# Fitting a minibinder to a MobA-like protein

A phenylalanine lodged in a surface loop, with a proline beside it, marks this site on the MobA-like NTP transferase domain-containing protein from Bacillaceae. Next to the loop runs a helix bearing a mixture of small, hydrophobic and charged side chains. A 65-residue minibinder lays its first helix across both features, with its third and fourth helices at the edges.

Target sequence: MTGAGLILAGGQSKRYGKQKLFENYHNQPLVNQSIQAFKQANLPYFIVTNDELANDFEGKGPIIVEQTAHLGPLSALCTGLEQIQSLGYSYGHVLAGDLPFIEASFILAMKRYAESFPEPTILLPVQNEREQPLHAIYRLACLPTIQALLPEQTSMRALYKARHTKRLSFPNDVRFFKNINRPTDWRD

Starting binder: SDEERLQAILMLVVAQALVFMKEEGLTIEEAVEKVRKGELARYKLTDEQIEKIVEKLRKILEAEQ

Co-folded model of the target and the binder:
Amino acid sequence: MTGAGLILAGGQSKRYGKQKLFENYHNQPLVNQSIQAFKQANLPYFIVTNDELANDFEGKGPIIVEQTAHLGPLSALCTGLEQIQSLGYSYGHVLAGDLPFIEASFILAMKRYAESFPEPTILLPVQNEREQPLHAIYRLACLPTIQALLPEQTSMRALYKARHTKRLSFPNDVRFFKNINRPTDWRD
Amino acid sequence: SDEERLQAILMLVVAQALVFMKEEGLTIEEAVEKVRKGELARYKLTDEQIEKIVEKLRKILEAEQ
């Protein structure tokens, strides 16, 4: 079973915009935290983005450009999974690009969950009763379901209702799932 | 549940130890000790749990050979 990382970085957030992905955190652009987590875990990765942002990611790794931008995270996931399927991978491990505290140990732990639970189509981390769709593993068996949903649905929750999803509880105080939504979130 | 959270902690300790072994060339025992004294120290793993972690690491390394 061969996995690939998928950094979903094609959205524009009104709350902090694309600037947060490229602002310095510990002397590196924020998006580099997700890139480094995959590199340190020795997992090949791809950056899923759009035409508007693609040049901003030059030199950061292989880029997958969405055909139509701004259709939400389910559409970006579909594009990423289609590409890694064509490359022979069997699952995608998604990360967002705005995760200041993500670590390689999280990536490796999720890989081991995937090895321990081969039947679920989706391995979905949960912290404080919150599902973490932009930290989850999606096996390629998701693709037909995602493709069927996209004409009408852009939400990850419709996918979880339709596919066998294993929820994995994480300790309430690990920081892997914190993201940057506001400038004040830089205080750690 | 609390049992599921404990399993996540144990898996994170295993994963972090593997990172230390790869990047710093530590033995299993050295890497686990380093993880025990780091951020995950707050979970205060028992000696029995540490033995399970060490055994899991041995099995992972054997499978990679």
């Amino acid at each position: 079973m061969t996995g690939a990382g998928l950094i979903l970085a094609g959205g524009q957030s009104k709350r902090y915009g694309k600037q947060k992905l490229f602002e310095n955190y510990h002397n590196q652009p924020l998006v580099n935290q997700s890139i480094q987590a995959f590199k340190q875990a020795n997992l090949p990765y791809f950056i899923v983005t759009n035409d508007e942002l693609a040049n901003d990611f030059e030199g950061k790794g292989p880029i997958i450009v969405e055909q139509t931008a701004h259709l939400g995270p389910l559409s970006a996931l579909c594009t990423g999974l289609e590409q890694i399927q064509s490359l022979g991978y069997s699952y995608g491990h998604v990360l967002a690009g705005d995760l200041p505290f993500i670590e390689a140990s999280f990536i490796l732990a999720m890989k081991r969950y995937a090895e321990s639970f081969p039947e679920p189509t989706i391995l979905l981390p949960v912290q404080n009763e919150r599902e973490q769709p932009l930290h989850a593993i999606y096996r390629l068996a998701c693709l037909p379901t995602i493709q069927a949903l996209l004409p009408e649905q852009t939400s990850m929750r419709a996918l979880y209702k339709a596919r066998h999803t294993k929820r994995l509880s994480f300790p309430n105080d690990v920081r892997f799932f914190k993201n940057i939504n506001r400038p004040t979130d830089w205080r750690d | 549940s609390d049992e599921e959270r404990l399993q996540a902690i144990l898996m994170l300790v295993v994963a972090q130890a593997l990172v230390f072994m790869k990047e710093e060339g530590l033995t299993i025992e050295e890497a686990v000790e380093k993880v025990r004294k780091g951020e995950l120290a707050r979970y205060k793993l028992t000696d029995e749990q540490i033995e399970k972690i060490v055994e899991k690491l041995r099995k992972i390394l054997e499978a990679e050979q």

All structures here are generated by computer, and the effects on binding are predicted from those interfaces rather than measured. Each candidate is compared with the parent sequence, the best design so far, and its swaps carry forward only if predicted binding is improved.

## Helix 1 and the center of the site

The first candidate combines Q7->R and L12->F, both on binder helix 1, and predicted binding is reduced. In the parent sequence, Q7 only brushes target Y113, while L12 rests against target F170 and F176. The candidate cannot be placed reliably, so its contacts are unknown. A rigid ring may fit poorly where leucine sits, although the new arginine could also be responsible.

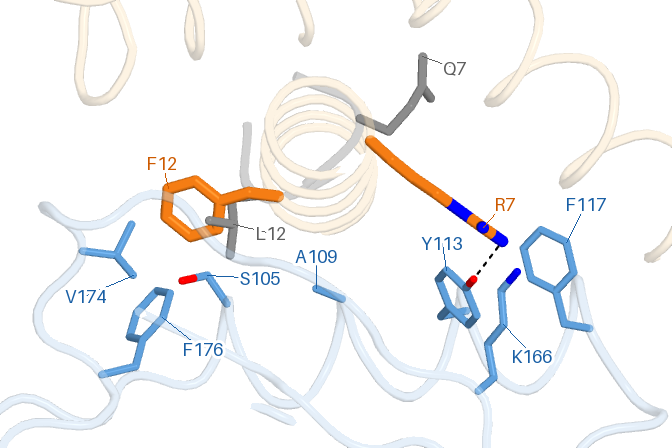
Swaps L12->F and Q7->R near target A109, Y113 and F176, with old side chains in gray, new ones in orange and target residues in blue. In every panel, a dashed line is a polar contact in that particular model; the text goes by what most predictions agree on, which may be fewer bonds.

Predicted binding is also reduced by R5->F with A8->D. These helix 1 positions face the target loop, R5 lying against target P171 and A8 against target F170. No dependable pose emerges, but a plausible cost is that aspartate must give up water to sit beside an aromatic ring, which offers no countercharge.

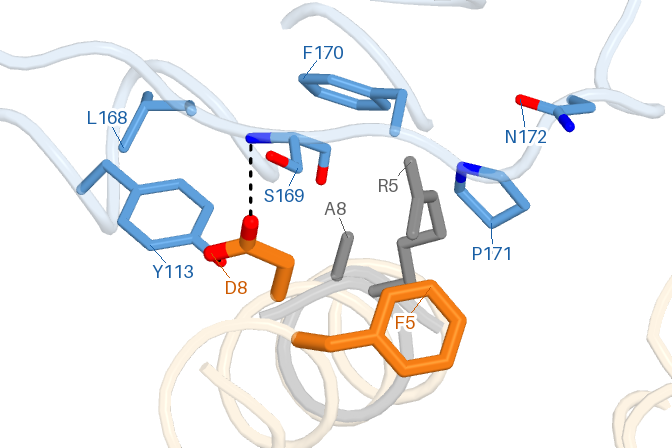
Swaps A8->D and R5->F beside target Y113, F170 and P171.

With M11->N on helix 1 and L61->K on helix 4, predicted binding is improved, and both swaps enter the parent sequence. Binder M11 lies against target A109, R112 and Y113, whereas the shorter, polar N11 only grazes A109 and Y113. Binder position 61 has no consistent target contact before or after. The contacts do not explain this gain.

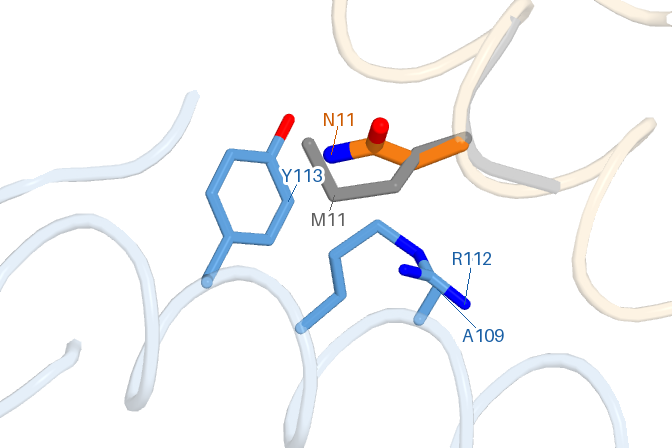
Swap M11->N facing target A109, R112 and Y113.

## The target helix and its neighboring loop

Pairing L18->V on helix 1 with K56->R on helix 4 leaves predicted binding greatly reduced. Both parent residues lie near target R112: L18 touches it lightly, and K56 brings a like charge close. Arginine retains that positive charge, and valine is less suited to a helix than leucine. Either could matter, but the model gives no trustworthy arrangement to inspect.

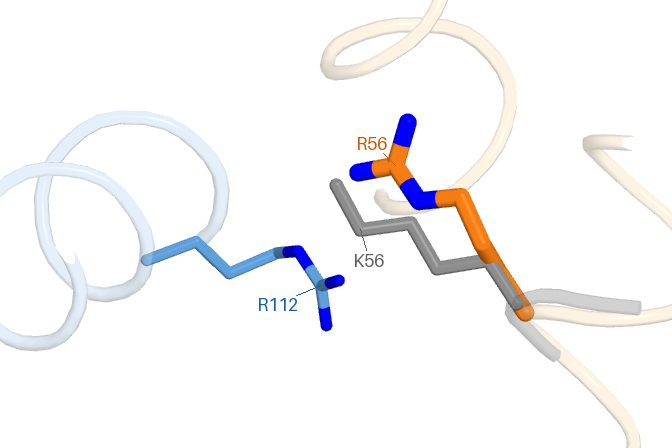
Swap K56->R beside target R112.

The next candidate carries R5->Q and L12->K, and its predicted binding is sharply reduced. In the parent sequence, R5 meets target S169 and P171, and L12 meets target F170 and F176. The new pose is uncertain. Lysine would put a charge against two hydrophobic rings, a likely penalty, though it cannot be separated from the loss of binder R5.

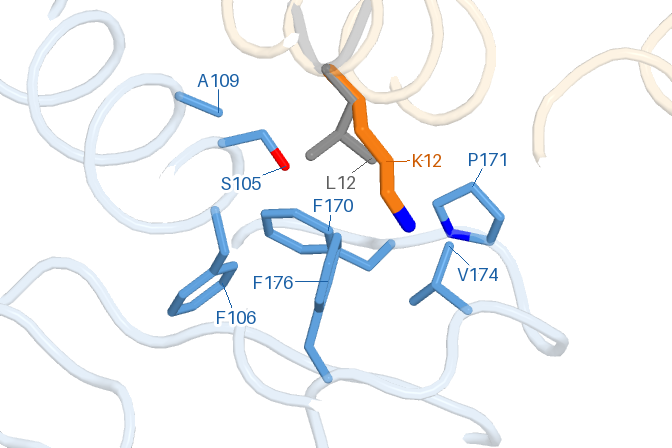
Swap L12->K, laid onto the parent's pose, among target F106, A109, F170 and F176.

When A15->G on helix 1 accompanies K56->E on helix 4, predicted binding is greatly improved, and both are kept. Binder A15 presses against target S105, L108 and A109, while G15 merely skims the first two. E56 lies against target R112 and forms a salt bridge, replacing a pairing of like charges.

Other binder residues gain packing: Q7 with target Y113, N11 with target A109, and L12 with target F106. Glycine usually costs helix stability, but removing a methyl group may let the two helices settle closer. Either this fit or the relief of repulsion could supply the gain, and both may contribute.

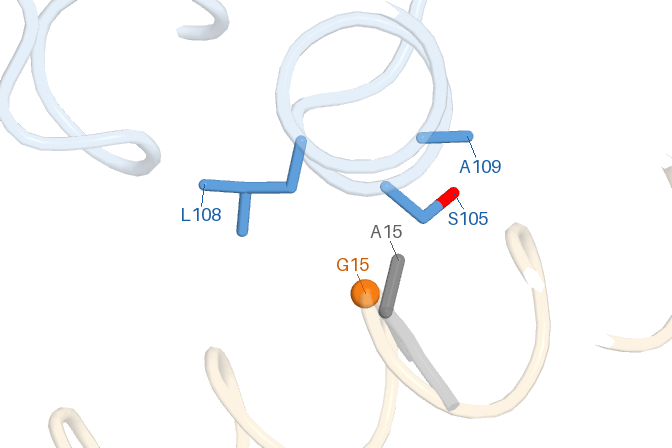
Swap A15->G opposite target S105, L108 and A109.

Swapping R5->Y on helix 1 and Y43->S on helix 3 gives reduced predicted binding. Binder R5 spans target S169, F170 and P171, but Y5 keeps only P171. Binder Y43 covers target P171 and D173 and hydrogen-bonds to the latter, whereas S43 makes no lasting contact. The salt bridge from binder R42 to target D173 also disappears. Binder Q16 gains packing against target S105, apparently too little to offset the looser hold on the loop.

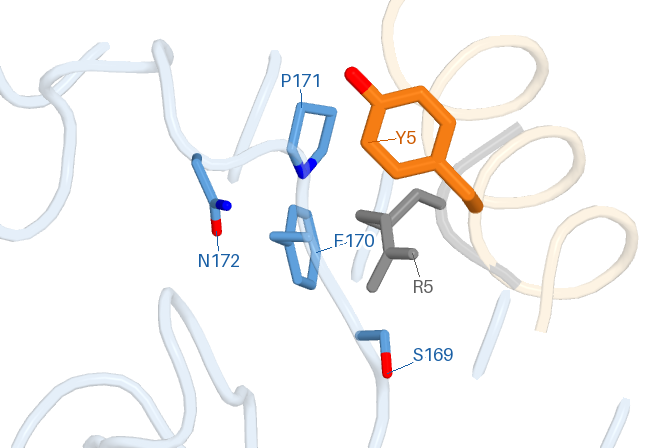
Swap R5->Y alongside target S169, F170 and P171.

For L12->V with G15->Y, predicted binding is strongly reduced. The parent's L12 reaches target F106, A109, F170 and F176, while G15 sits lightly against target S105 and L108. No convincing complex is obtained. Valine may be too short to fill the hydrophobic patch, and tyrosine may wedge the helices apart.

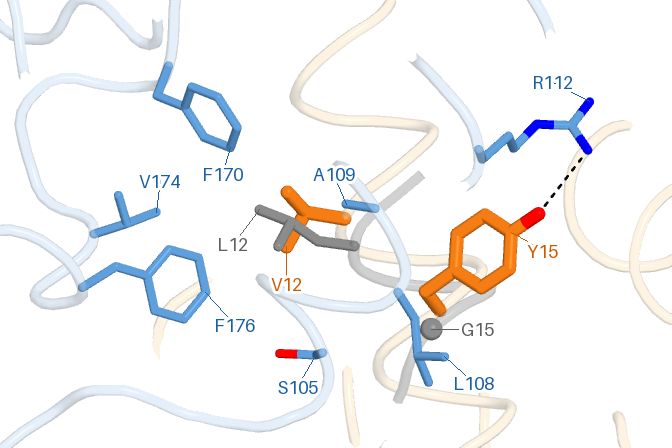
Swaps L12->V and G15->Y with target S105, L108, A109, F170 and F176.

## The polar rim

A candidate bearing Q16->V and E56->K shows greatly reduced predicted binding. On binder helix 1, Q16 lightly touches target E103 and S105, polar surroundings where valine's side chain can offer no hydrogen bond. Lysine at binder position 56 gives up the salt bridge to target R112 and presumably restores the repulsion. Both explanations are inferences, since the candidate's placement is unresolved.

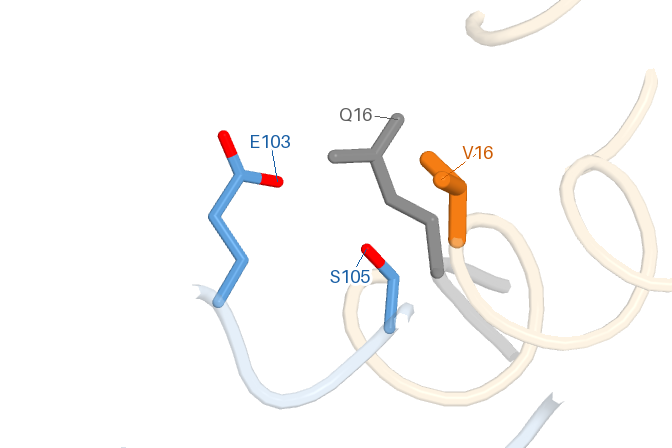
Swap Q16->V near target E103 and S105.

Combining L18->F on helix 1 with R42->E on helix 3 also leaves predicted binding much reduced. In the parent sequence, L18 just reaches target L108, and R42 forms a salt bridge with target D173. Glutamate would be expected to repel that aspartate, and phenylalanine might crowd the target helix, but there is no reliable pose to distinguish these effects.

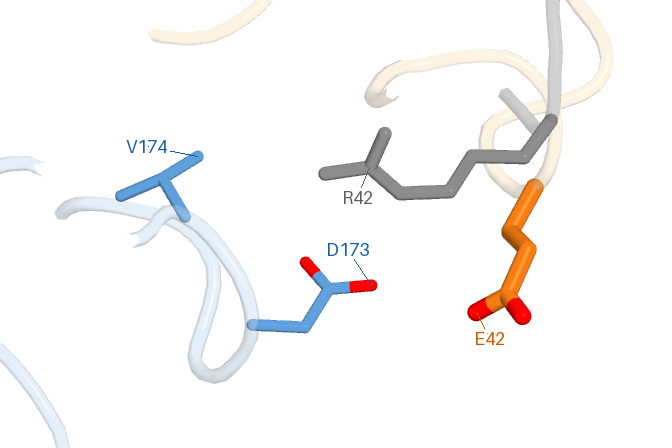
Swap R42->E next to target D173 and V174.

With E4->I and R42->H, predicted binding is again greatly reduced. Binder E4, near the start of helix 1, hydrogen-bonds to S169 on a target strand, which an isoleucine side chain cannot do. Histidine is shorter than arginine and mostly neutral, making it a poorer partner for target D173. Both polar links may be lost, though the modelled complex is too uncertain to show it.

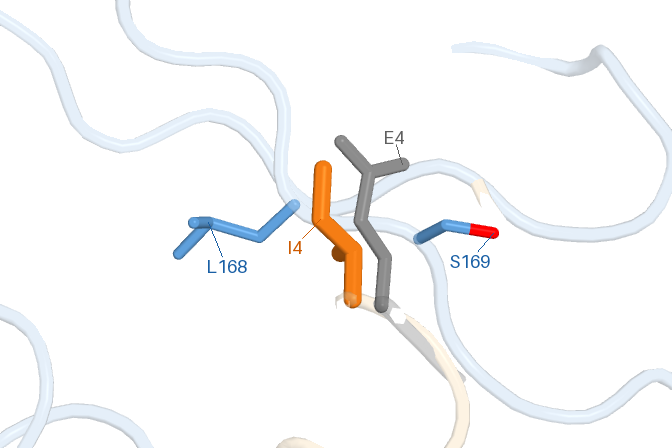
Swap E4->I by target L168 and S169.

Next come Q16->K and Y43->L, and predicted binding is heavily reduced. Locally, binder K16 looks attractive, turning glancing contacts into a salt bridge with target E103 and packing against target S105. Binder L43, however, loses the tyrosine's hold on target P171 and D173. That loss is the likelier cause, and it shows why a new salt bridge must be weighed against everything else that changes.

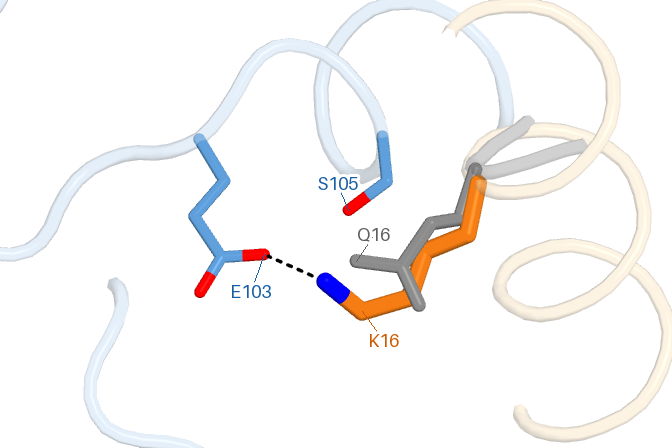
Swap Q16->K facing target E103 and S105.

The pair E4->L and Y43->F yields greatly reduced predicted binding. Binder L4 trades the hydrogen bond to target S169 for faint contact with target Y113, R167 and S169. Binder F43 still rests on target P171 but lacks the hydroxyl that bonds to target D173. Elsewhere, binder R5 loses its packing on target P171, while binder Q16 gains packing on target S105. Hydrophobic side chains seem to be poor substitutes for at least one of these hydrogen bonds.

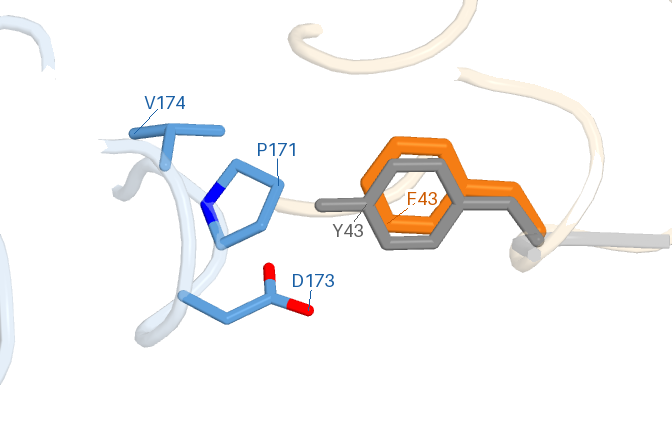
Swap Y43->F with target P171, D173 and V174.

## The flanks and the helix face

Together, K22->S on helix 1 and E39->P on helix 3 give improved predicted binding, and both join the parent sequence. Binder position 22 only brushes target N42 as either lysine or serine, and neither E39 in the parent nor P39 holds a steady target contact. Binder Q16 gains packing against target S105, but that also occurs in candidates that fare worse. The contacts leave this improvement unexplained.

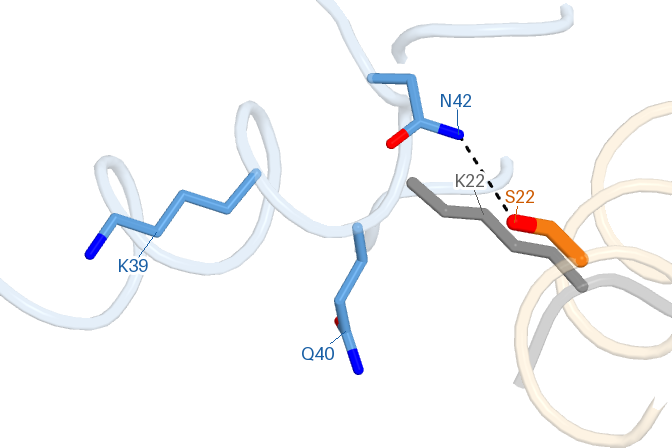
Swap K22->S near target K39, Q40 and N42.

When S1->T is paired with G15->F, predicted binding is greatly reduced. Binder S1, in the loop at the chain's tip, scarcely meets target S169, and threonine is a mild change. G15 lies close to target S105 and L108, where a ring probably has no room. The candidate finds no well-defined pose, echoing the one with tyrosine at this position.

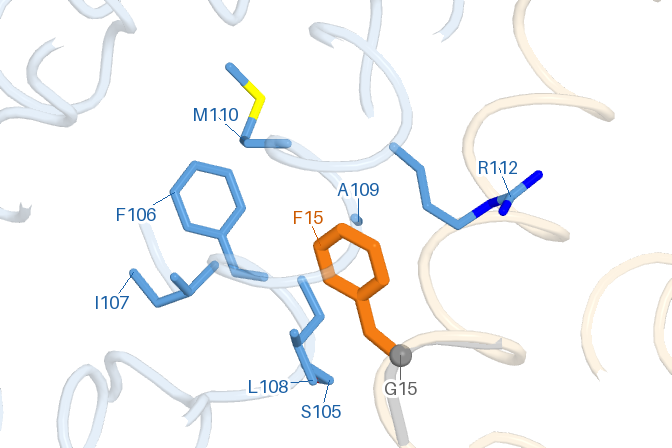
Swap G15->F, laid onto the parent's pose, beside target S105, L108 and A109.

After L18->M and E56->N, predicted binding is essentially unchanged, so the parent sequence stays. Binder M18 packs against target L108, which leucine only grazes, while N56 loses the salt bridge to target R112. The extra packing may offset that loss. Alternatively, avoiding a positive charge at binder position 56 may matter more than forming the bridge.

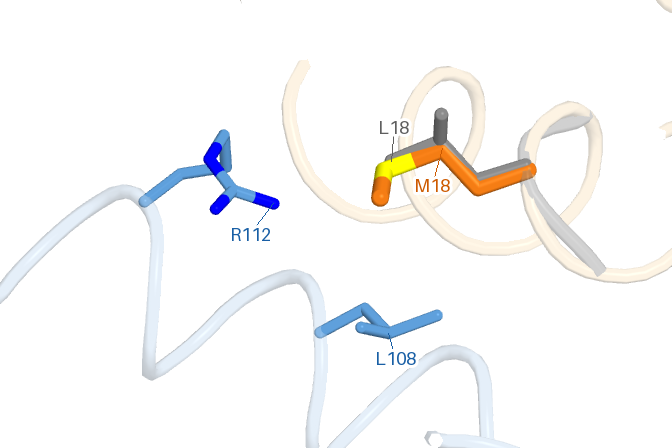
Swap L18->M alongside target L108 and R112.

## The whole interface

The best design carries M11->N, A15->G, K22->S, E39->P, K56->E and L61->K. Its predicted binding is greatly improved over the start, and its interface is modelled with confidence.

Final binder: SDEERLQAILNLVVGQALVFMSEEGLTIEEAVEKVRKGPLARYKLTDEQIEKIVEELRKIKEAEQ

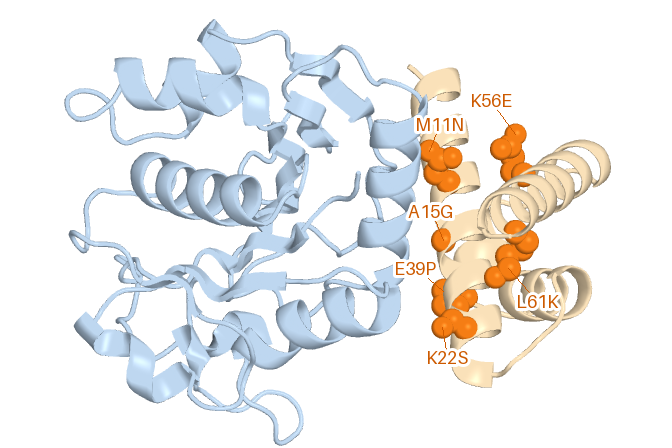
The final complex, with the target in pale blue, the binder in pale orange and side chains that differ from the start as orange spheres.

Because every candidate changes two residues, preferences at single positions remain inferences. At the center, the predictions favor a close-lying binder helix with leucine at position 12, set among target F106, A109, F170 and F176. They favor small residues nearby: alanine at binder position 8 against target F170, and glycine at 15 opposite the target helix.

Around this center, they favor matched polar partners. Binder E4 hydrogen-bonds to target S169, binder R5 stretches along target S169 through P171, and binder R42 and Y43 engage target D173 through a positive charge and a hydroxyl. Near target R112, binder position 56 is well served by glutamate, with neutral asparagine tolerated alongside binder M18.

On the binder, the predictions argue against charges at positions 8 and 12, a shorter or aromatic replacement for L12, large rings at 15, a positive charge at 56, and swaps that give up the polar links to target S169 and D173.